# Side-chain choices in a minibinder against ThiS

The target is the bacterial thiamine biosynthesis protein ThiS.

Target sequence: MDEGAAKKHSSKVEDFRIKVLLQPEGRTVEIEGVRDVQGLLRKLGLRGGDVMVIDVGSSSLLTPDEGLFDGQEVEVRRVISGG

Starting binder: LPRYFKYLVQSVKDLIELVKDSKSPKYILAHNFAKLFLKYLQGRKEPPPNMDVEYFQLVVRNILAGAKPSKPKTRLLNSFRELEREFAIYRAAQ

All structures and effects here come from comparing computed models of the complex, and none is measured.

## Contacts along the second and third helices

The first mutant carries Y40A/N62F and is predicted to bind far less readily than the starting binder. Binder Tyr40 originally rests against target Ile80, while binder Asn62 hydrogen-bonds to the backbone of target Ser59 and Leu61. Alanine has little reach and a phenyl ring cannot make those bonds. Either loss could matter, but the mutant has no reliable pose to inspect.

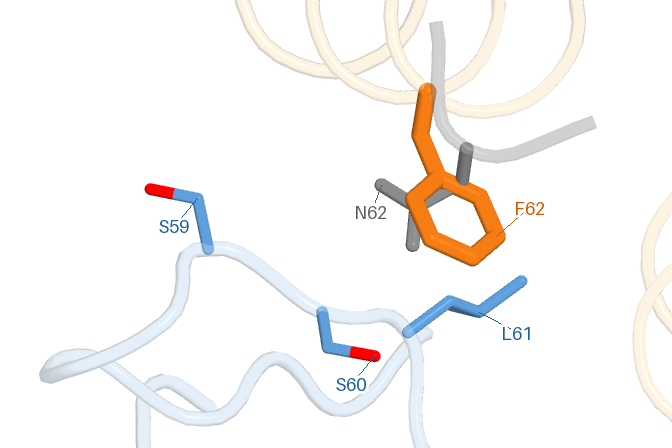
N62F beside target Ser59, Ser60 and Leu61, with the old side chain gray, the new one orange and target residues blue. The close-ups each come from a single predicted structure, whose polar contacts are dashed; the discussion ignores those that don't recur across predictions.

L29R/L58V sharply weakens predicted binding. In the parent sequence, meaning the best design so far, binder Leu29 and Leu58 lie against target Leu61 and Ile54, respectively. The mutant cannot be placed with confidence. Putting a charge at one hydrophobic contact and shortening the other plausibly spoils the fit.

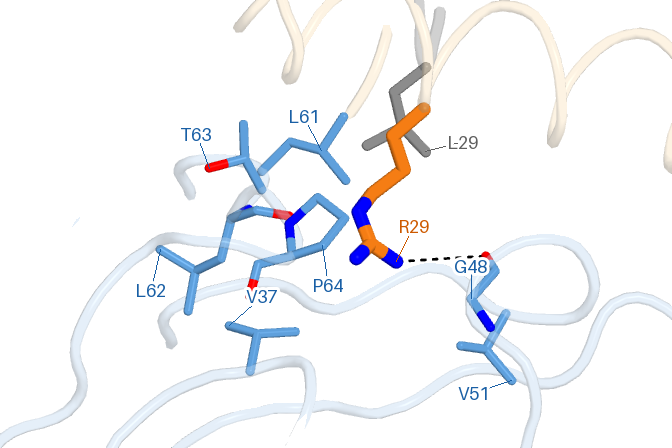
L29R with nearby target residues, including Leu61, Leu62 and Thr63.

When M51Q/D52L is applied, binding to the target should weaken. Binder Met51 leans on target Arg77, whereas binder Asp52 has no consistent partner. Glutamine may suit the arginine's hydrocarbon stem less well than methionine, but the new pose is uncertain and the two edits cannot be separated.

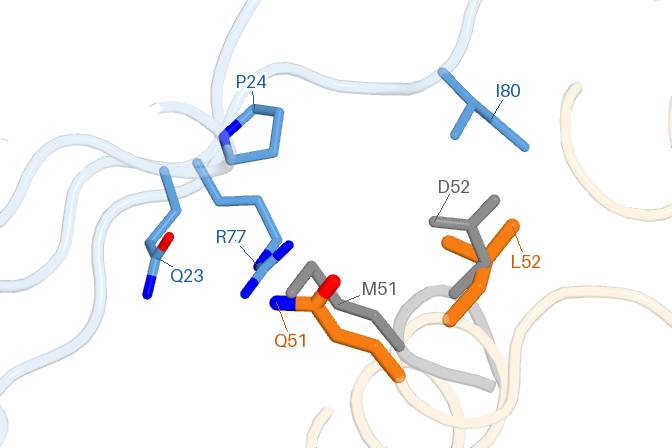
M51Q/D52L near target Gln23, Pro24, Arg77 and Ile80.

As for L36A/L58F, modelled binding suffers. Binder Phe58 meets target Ile54 just as leucine does. Binder Ala36 keeps the glancing contact with target Val79 and Ile80 and also brushes Gly82. With the partners so similar, the contacts do not explain the decline.

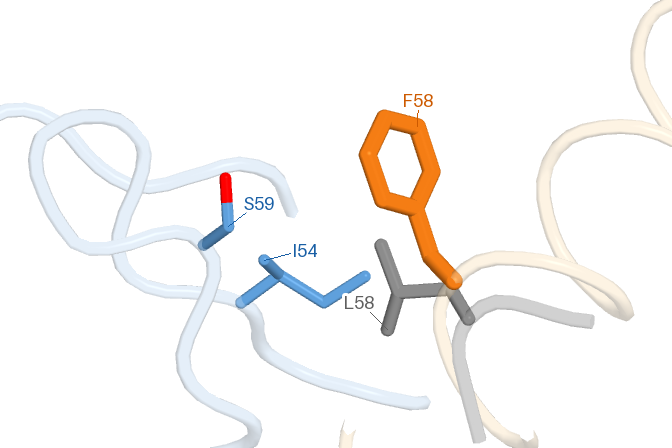
L58F next to target Ile54 and Ser59.

## Around target Met52 and Arg77

L36G/Y55N likely makes a tighter binder than the parent sequence, and both edits carry forward. Binder Tyr55 covers target Met52, Ile54 and Arg77. Asn55 gives up Ile54, keeps Met52, and hydrogen-bonds to Arg77 and the backbone of target Arg78. Binder Gly36 only grazes target Ile80, while binder Asp52 gains a hydrogen bond to the backbone of target Ser81. The added polar contacts may outweigh the lost packing.

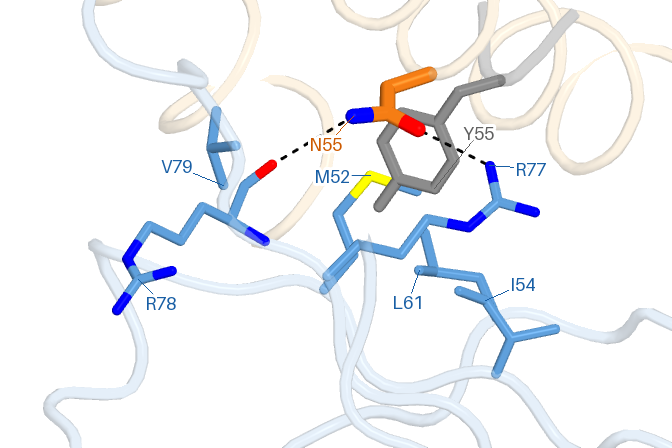
Y55N among target Met52, Ile54, Arg77 and Arg78.

Predicted binding under D52F/N55Y is severely impaired, and no dependable pose emerges. Phenylalanine cannot reproduce binder Asp52's hydrogen bonds to target Ser81. Restoring binder Tyr55 also removes the amide that bonds to target Arg77 and Arg78. Two large rings may simply crowd this region as well.

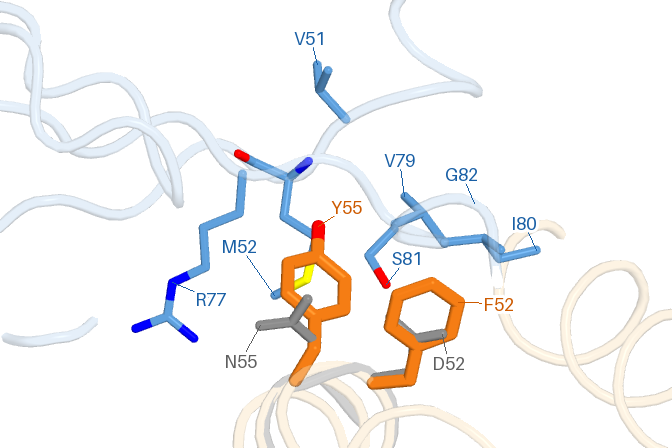
D52F/N55Y laid onto the parent sequence's pose, near target Met52, Arg77, Ile80 and Ser81.

With F33Y/F37H/N55L, the binder is expected to bind more readily, and this mutant becomes the parent sequence. The pose shifts. Binder Tyr33 reaches target Met52 as well as Val79, and binder His37 loses the phenylalanine's faint touch on target Ile80. Binder Leu55 trades the asparagine's hydrogen bonds for packing against target Arg77, while keeping Met52.

Elsewhere, binder Lys26 and Leu29 pick up target Leu61 and Met52, respectively, and the backbone of binder Met51 bonds to target Arg77. Binder Asp52 loses its bonds to target Ser81, and binder Val59 leaves target Met52. Better burial of that methionine could explain the gain, though no single edit can take the credit.

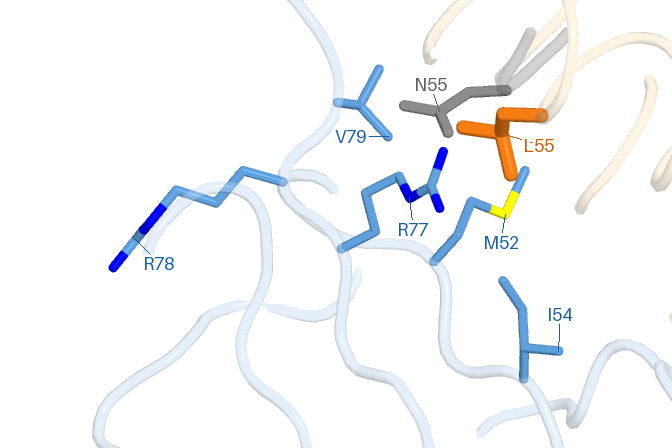
N55L facing target Met52, Arg77 and Val79.

## The target's C-terminal tail and nearby surfaces

K39H/Y40F has essentially no effect on predicted binding, so neither edit is kept. Binder Lys39 only skims target Gly82, and histidine finds no steady partner. The ring at binder position 40 moves from target Ile80 to Ser81, suggesting that the tyrosine hydroxyl is dispensable here.

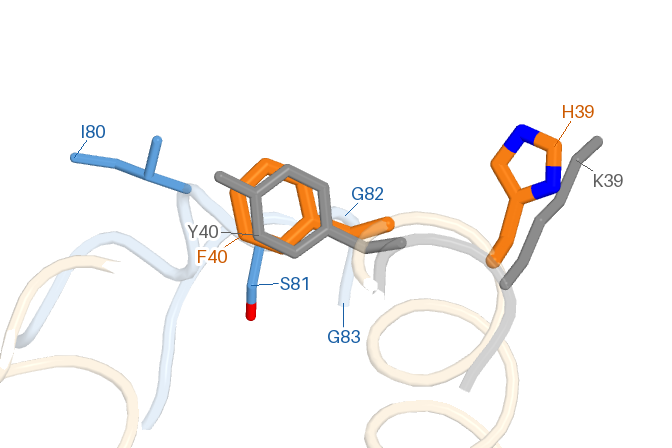
K39H/Y40F alongside target Ile80, Ser81, Gly82 and Gly83.

Once M51V/V59A is applied, the hold on the target should weaken greatly. Binder Met51 bonds to target Arg77 through its backbone, which valine could also do, although a beta-branched residue is less comfortable in a helix. Alanine trims binder Val59 where it meets target Leu61. Both explanations are tentative, since the mutant's placement is unresolved.

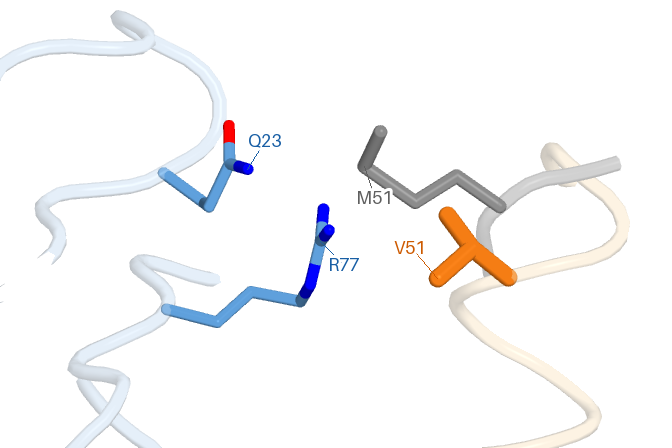
M51V near target Gln23 and Arg77.

In the case of G36K/V60A, computed binding improves, and both edits join the parent sequence. Binder Gly36 hardly reaches target Gly82 and Gly83. Lys36 forms a salt bridge with target Asp50, hydrogen-bonds to the backbone of Gly49 and lies against Ile80. Lysine suits such a site, with a hydrocarbon stem for packing and a positive tip for the acid.

Binder Asp52 also regains its bonds to target Ser81, and binder Leu55 adds target Val79. Binder position 60 makes no lasting contact before or after, so Lys36 is the likelier contributor, though it is not tested alone.

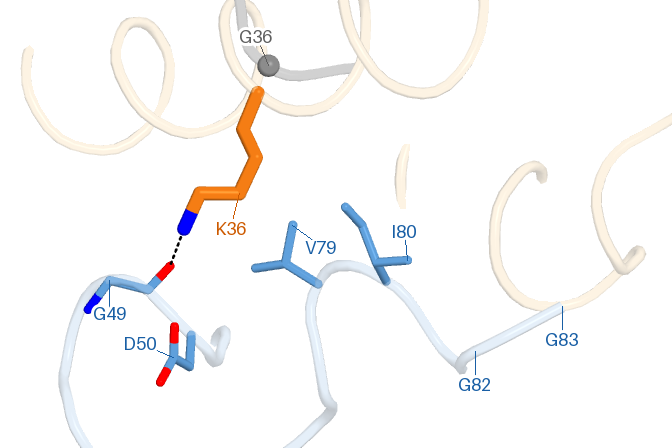
G36K with target Gly49, Asp50 and Ile80.

K26E/Y40L likely makes a much looser binder than the parent sequence. Binder Lys26 sits against target Leu61, and binder Tyr40 against target Ile80. The mutant adopts a different pose in which neither replacement holds a contact. These positions, far apart on the second helix, may help set its orientation.

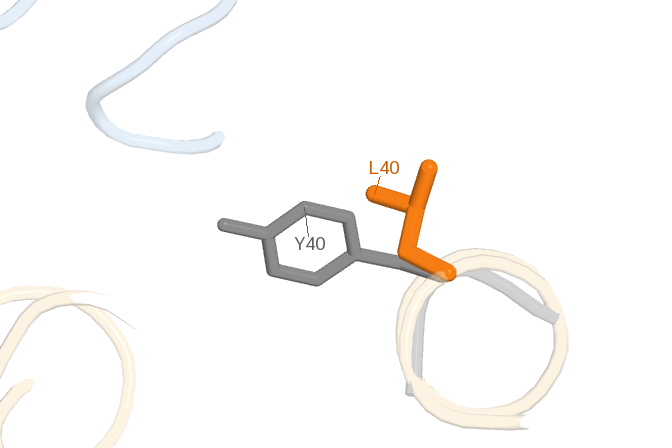
Y40L with the old binder laid onto the new pose and no target residue close enough to draw.

## Polar contacts and the packing between them

Under D52Y/N62T, modelled binding is badly impaired, with no trustworthy pose. The edits disturb two hydrogen-bonding sites: binder Asp52 with target Ser81, and binder Asn62 with the backbone of target Ser59 and Leu61. Both replacements carry hydroxyls, but tyrosine is probably too bulky and threonine too short to reproduce the geometry.

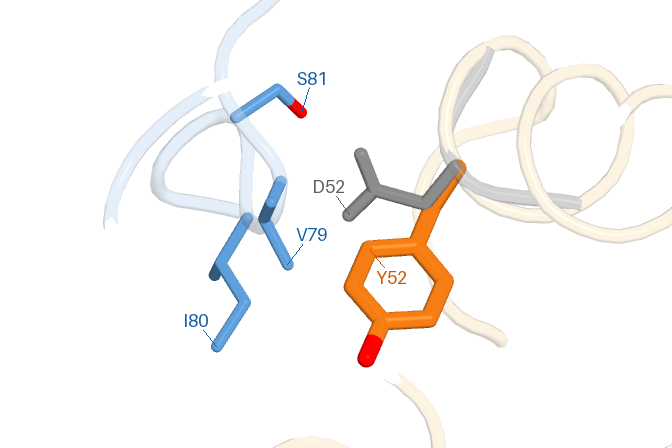
D52Y laid onto the parent sequence's pose, beside target Val79, Ile80 and Ser81.

Carrying Y33E/K36E, the binder is predicted to engage the target far less readily. Binder Tyr33's ring against target Met52 and Val79 gives way to a charge, and binder Lys36 becomes an acid where it had paired with target Asp50. Lost packing and charge repulsion are reasonable inferences, although the mutant's binding geometry is uncertain.

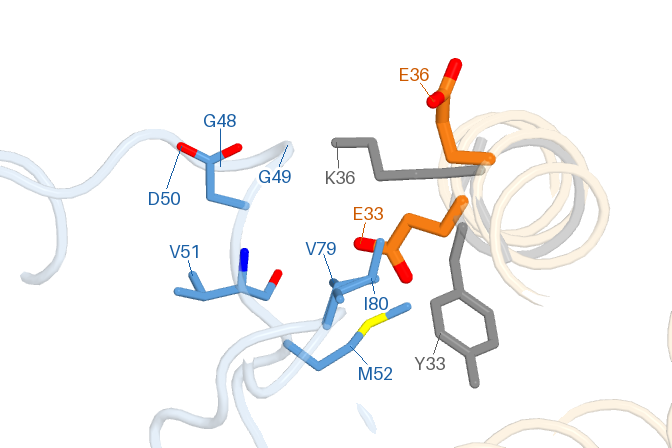
Y33E/K36E laid onto the parent sequence's pose, near target Asp50, Met52, Val79 and Ile80.

D52S/N62M greatly weakens computed binding. Binder Ser52 loses the aspartate's hold on target Ser81. Binder Met62 still touches target Leu61 but lacks the asparagine's backbone hydrogen bonds. That same leucine gains contact with binder Leu29 and loses binder Val59. Packing alone apparently cannot replace the polar contacts.

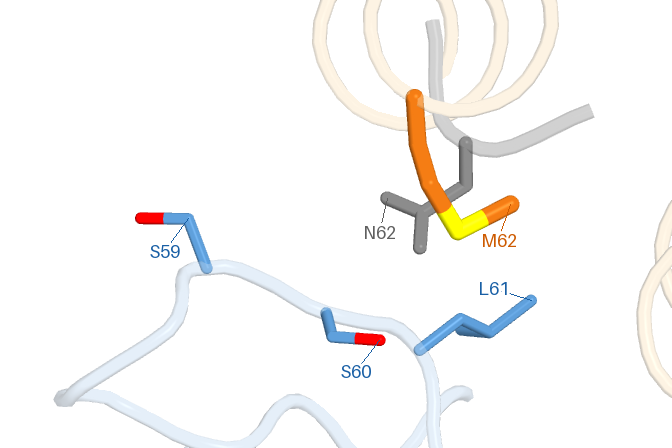
N62M against target Ser59, Ser60 and Leu61.

When L55W/N62L is introduced, binding should fall off steeply. Binder Leu55 fits among target Met52, Arg77 and Val79, where tryptophan may be too large. Leucine resembles binder Asn62 in size, but its side chain cannot hydrogen-bond to the target backbone. No clear pose is available to show which matters more.

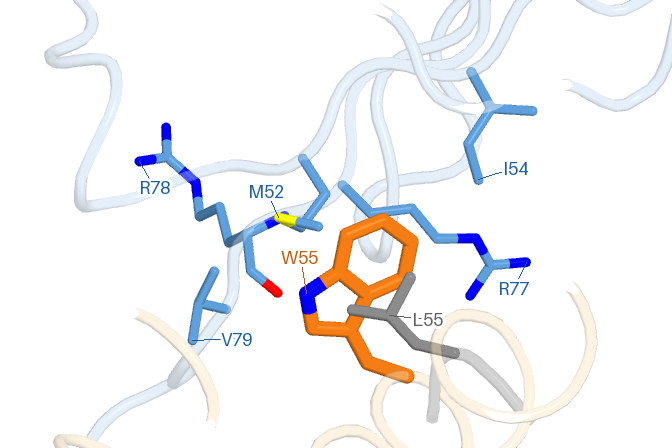
L55W among target Met52, Ile54, Arg77 and Val79.

With D52Y/L55W, predicted binding suffers heavily, again without a settled pose. Binder Asn62 is intact, so it is evidently not enough by itself. Large rings replace binder Asp52 at target Ser81 and binder Leu55 at target Met52, Arg77 and Val79, plausibly combining lost hydrogen bonds with crowding.

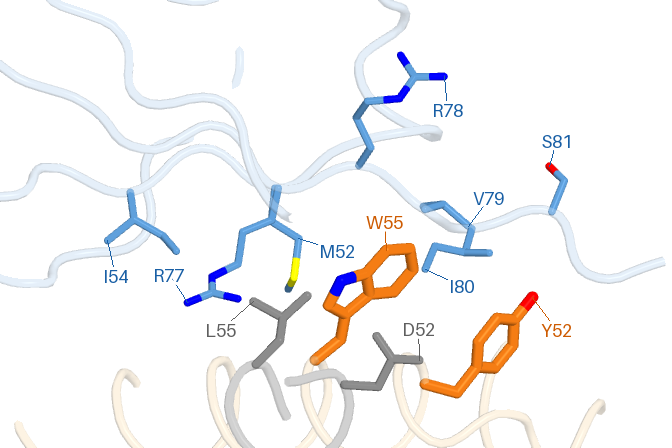
D52Y/L55W near target Met52, Arg77, Val79 and Ser81.

## The whole interface

The best design is the G36K/V60A mutant, which differs from the start by F33Y/L36K/F37H/Y55L/V60A. It is predicted to bind far better than the starting binder, with a confidently modelled interface.

Final sequence: LPRYFKYLVQSVKDLIELVKDSKSPKYILAHNYAKKHLKYLQGRKEPPPNMDVELFQLVARNILAGAKPSKPKTRLLNSFRELEREFAIYRAAQ

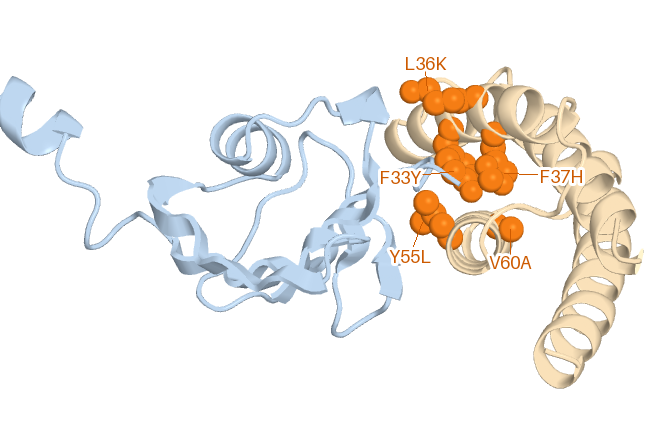
The final complex, with the target pale blue, the binder pale orange and side chains that differ from the start as orange spheres.

The predictions favor a hydrophobic center with well-placed polar groups around it. Binder Leu29, Tyr33 and Leu55 cover target Met52, the latter two also reaching Val79. Binder Leu58 meets target Ile54 and joins binder Lys26 and Val59 on target Leu61. An aromatic ring at binder position 40, either tyrosine or phenylalanine, appears to suit the target's tail.

The favored polar residues are binder Lys36 for target Gly49 and Asp50, binder Asp52 for target Ser81, and binder Asn62 for the backbone of target Ser59 and Leu61. Every mutant that replaces Asp52 or Asn62 fares worse, though always with a second edit present. With the same caveat, the predictions argue against charges at binder positions 29 and 33, acids at 26 and 36, smaller aliphatic residues at 40, 58 and 59, and bulky rings at 52 and 55 together.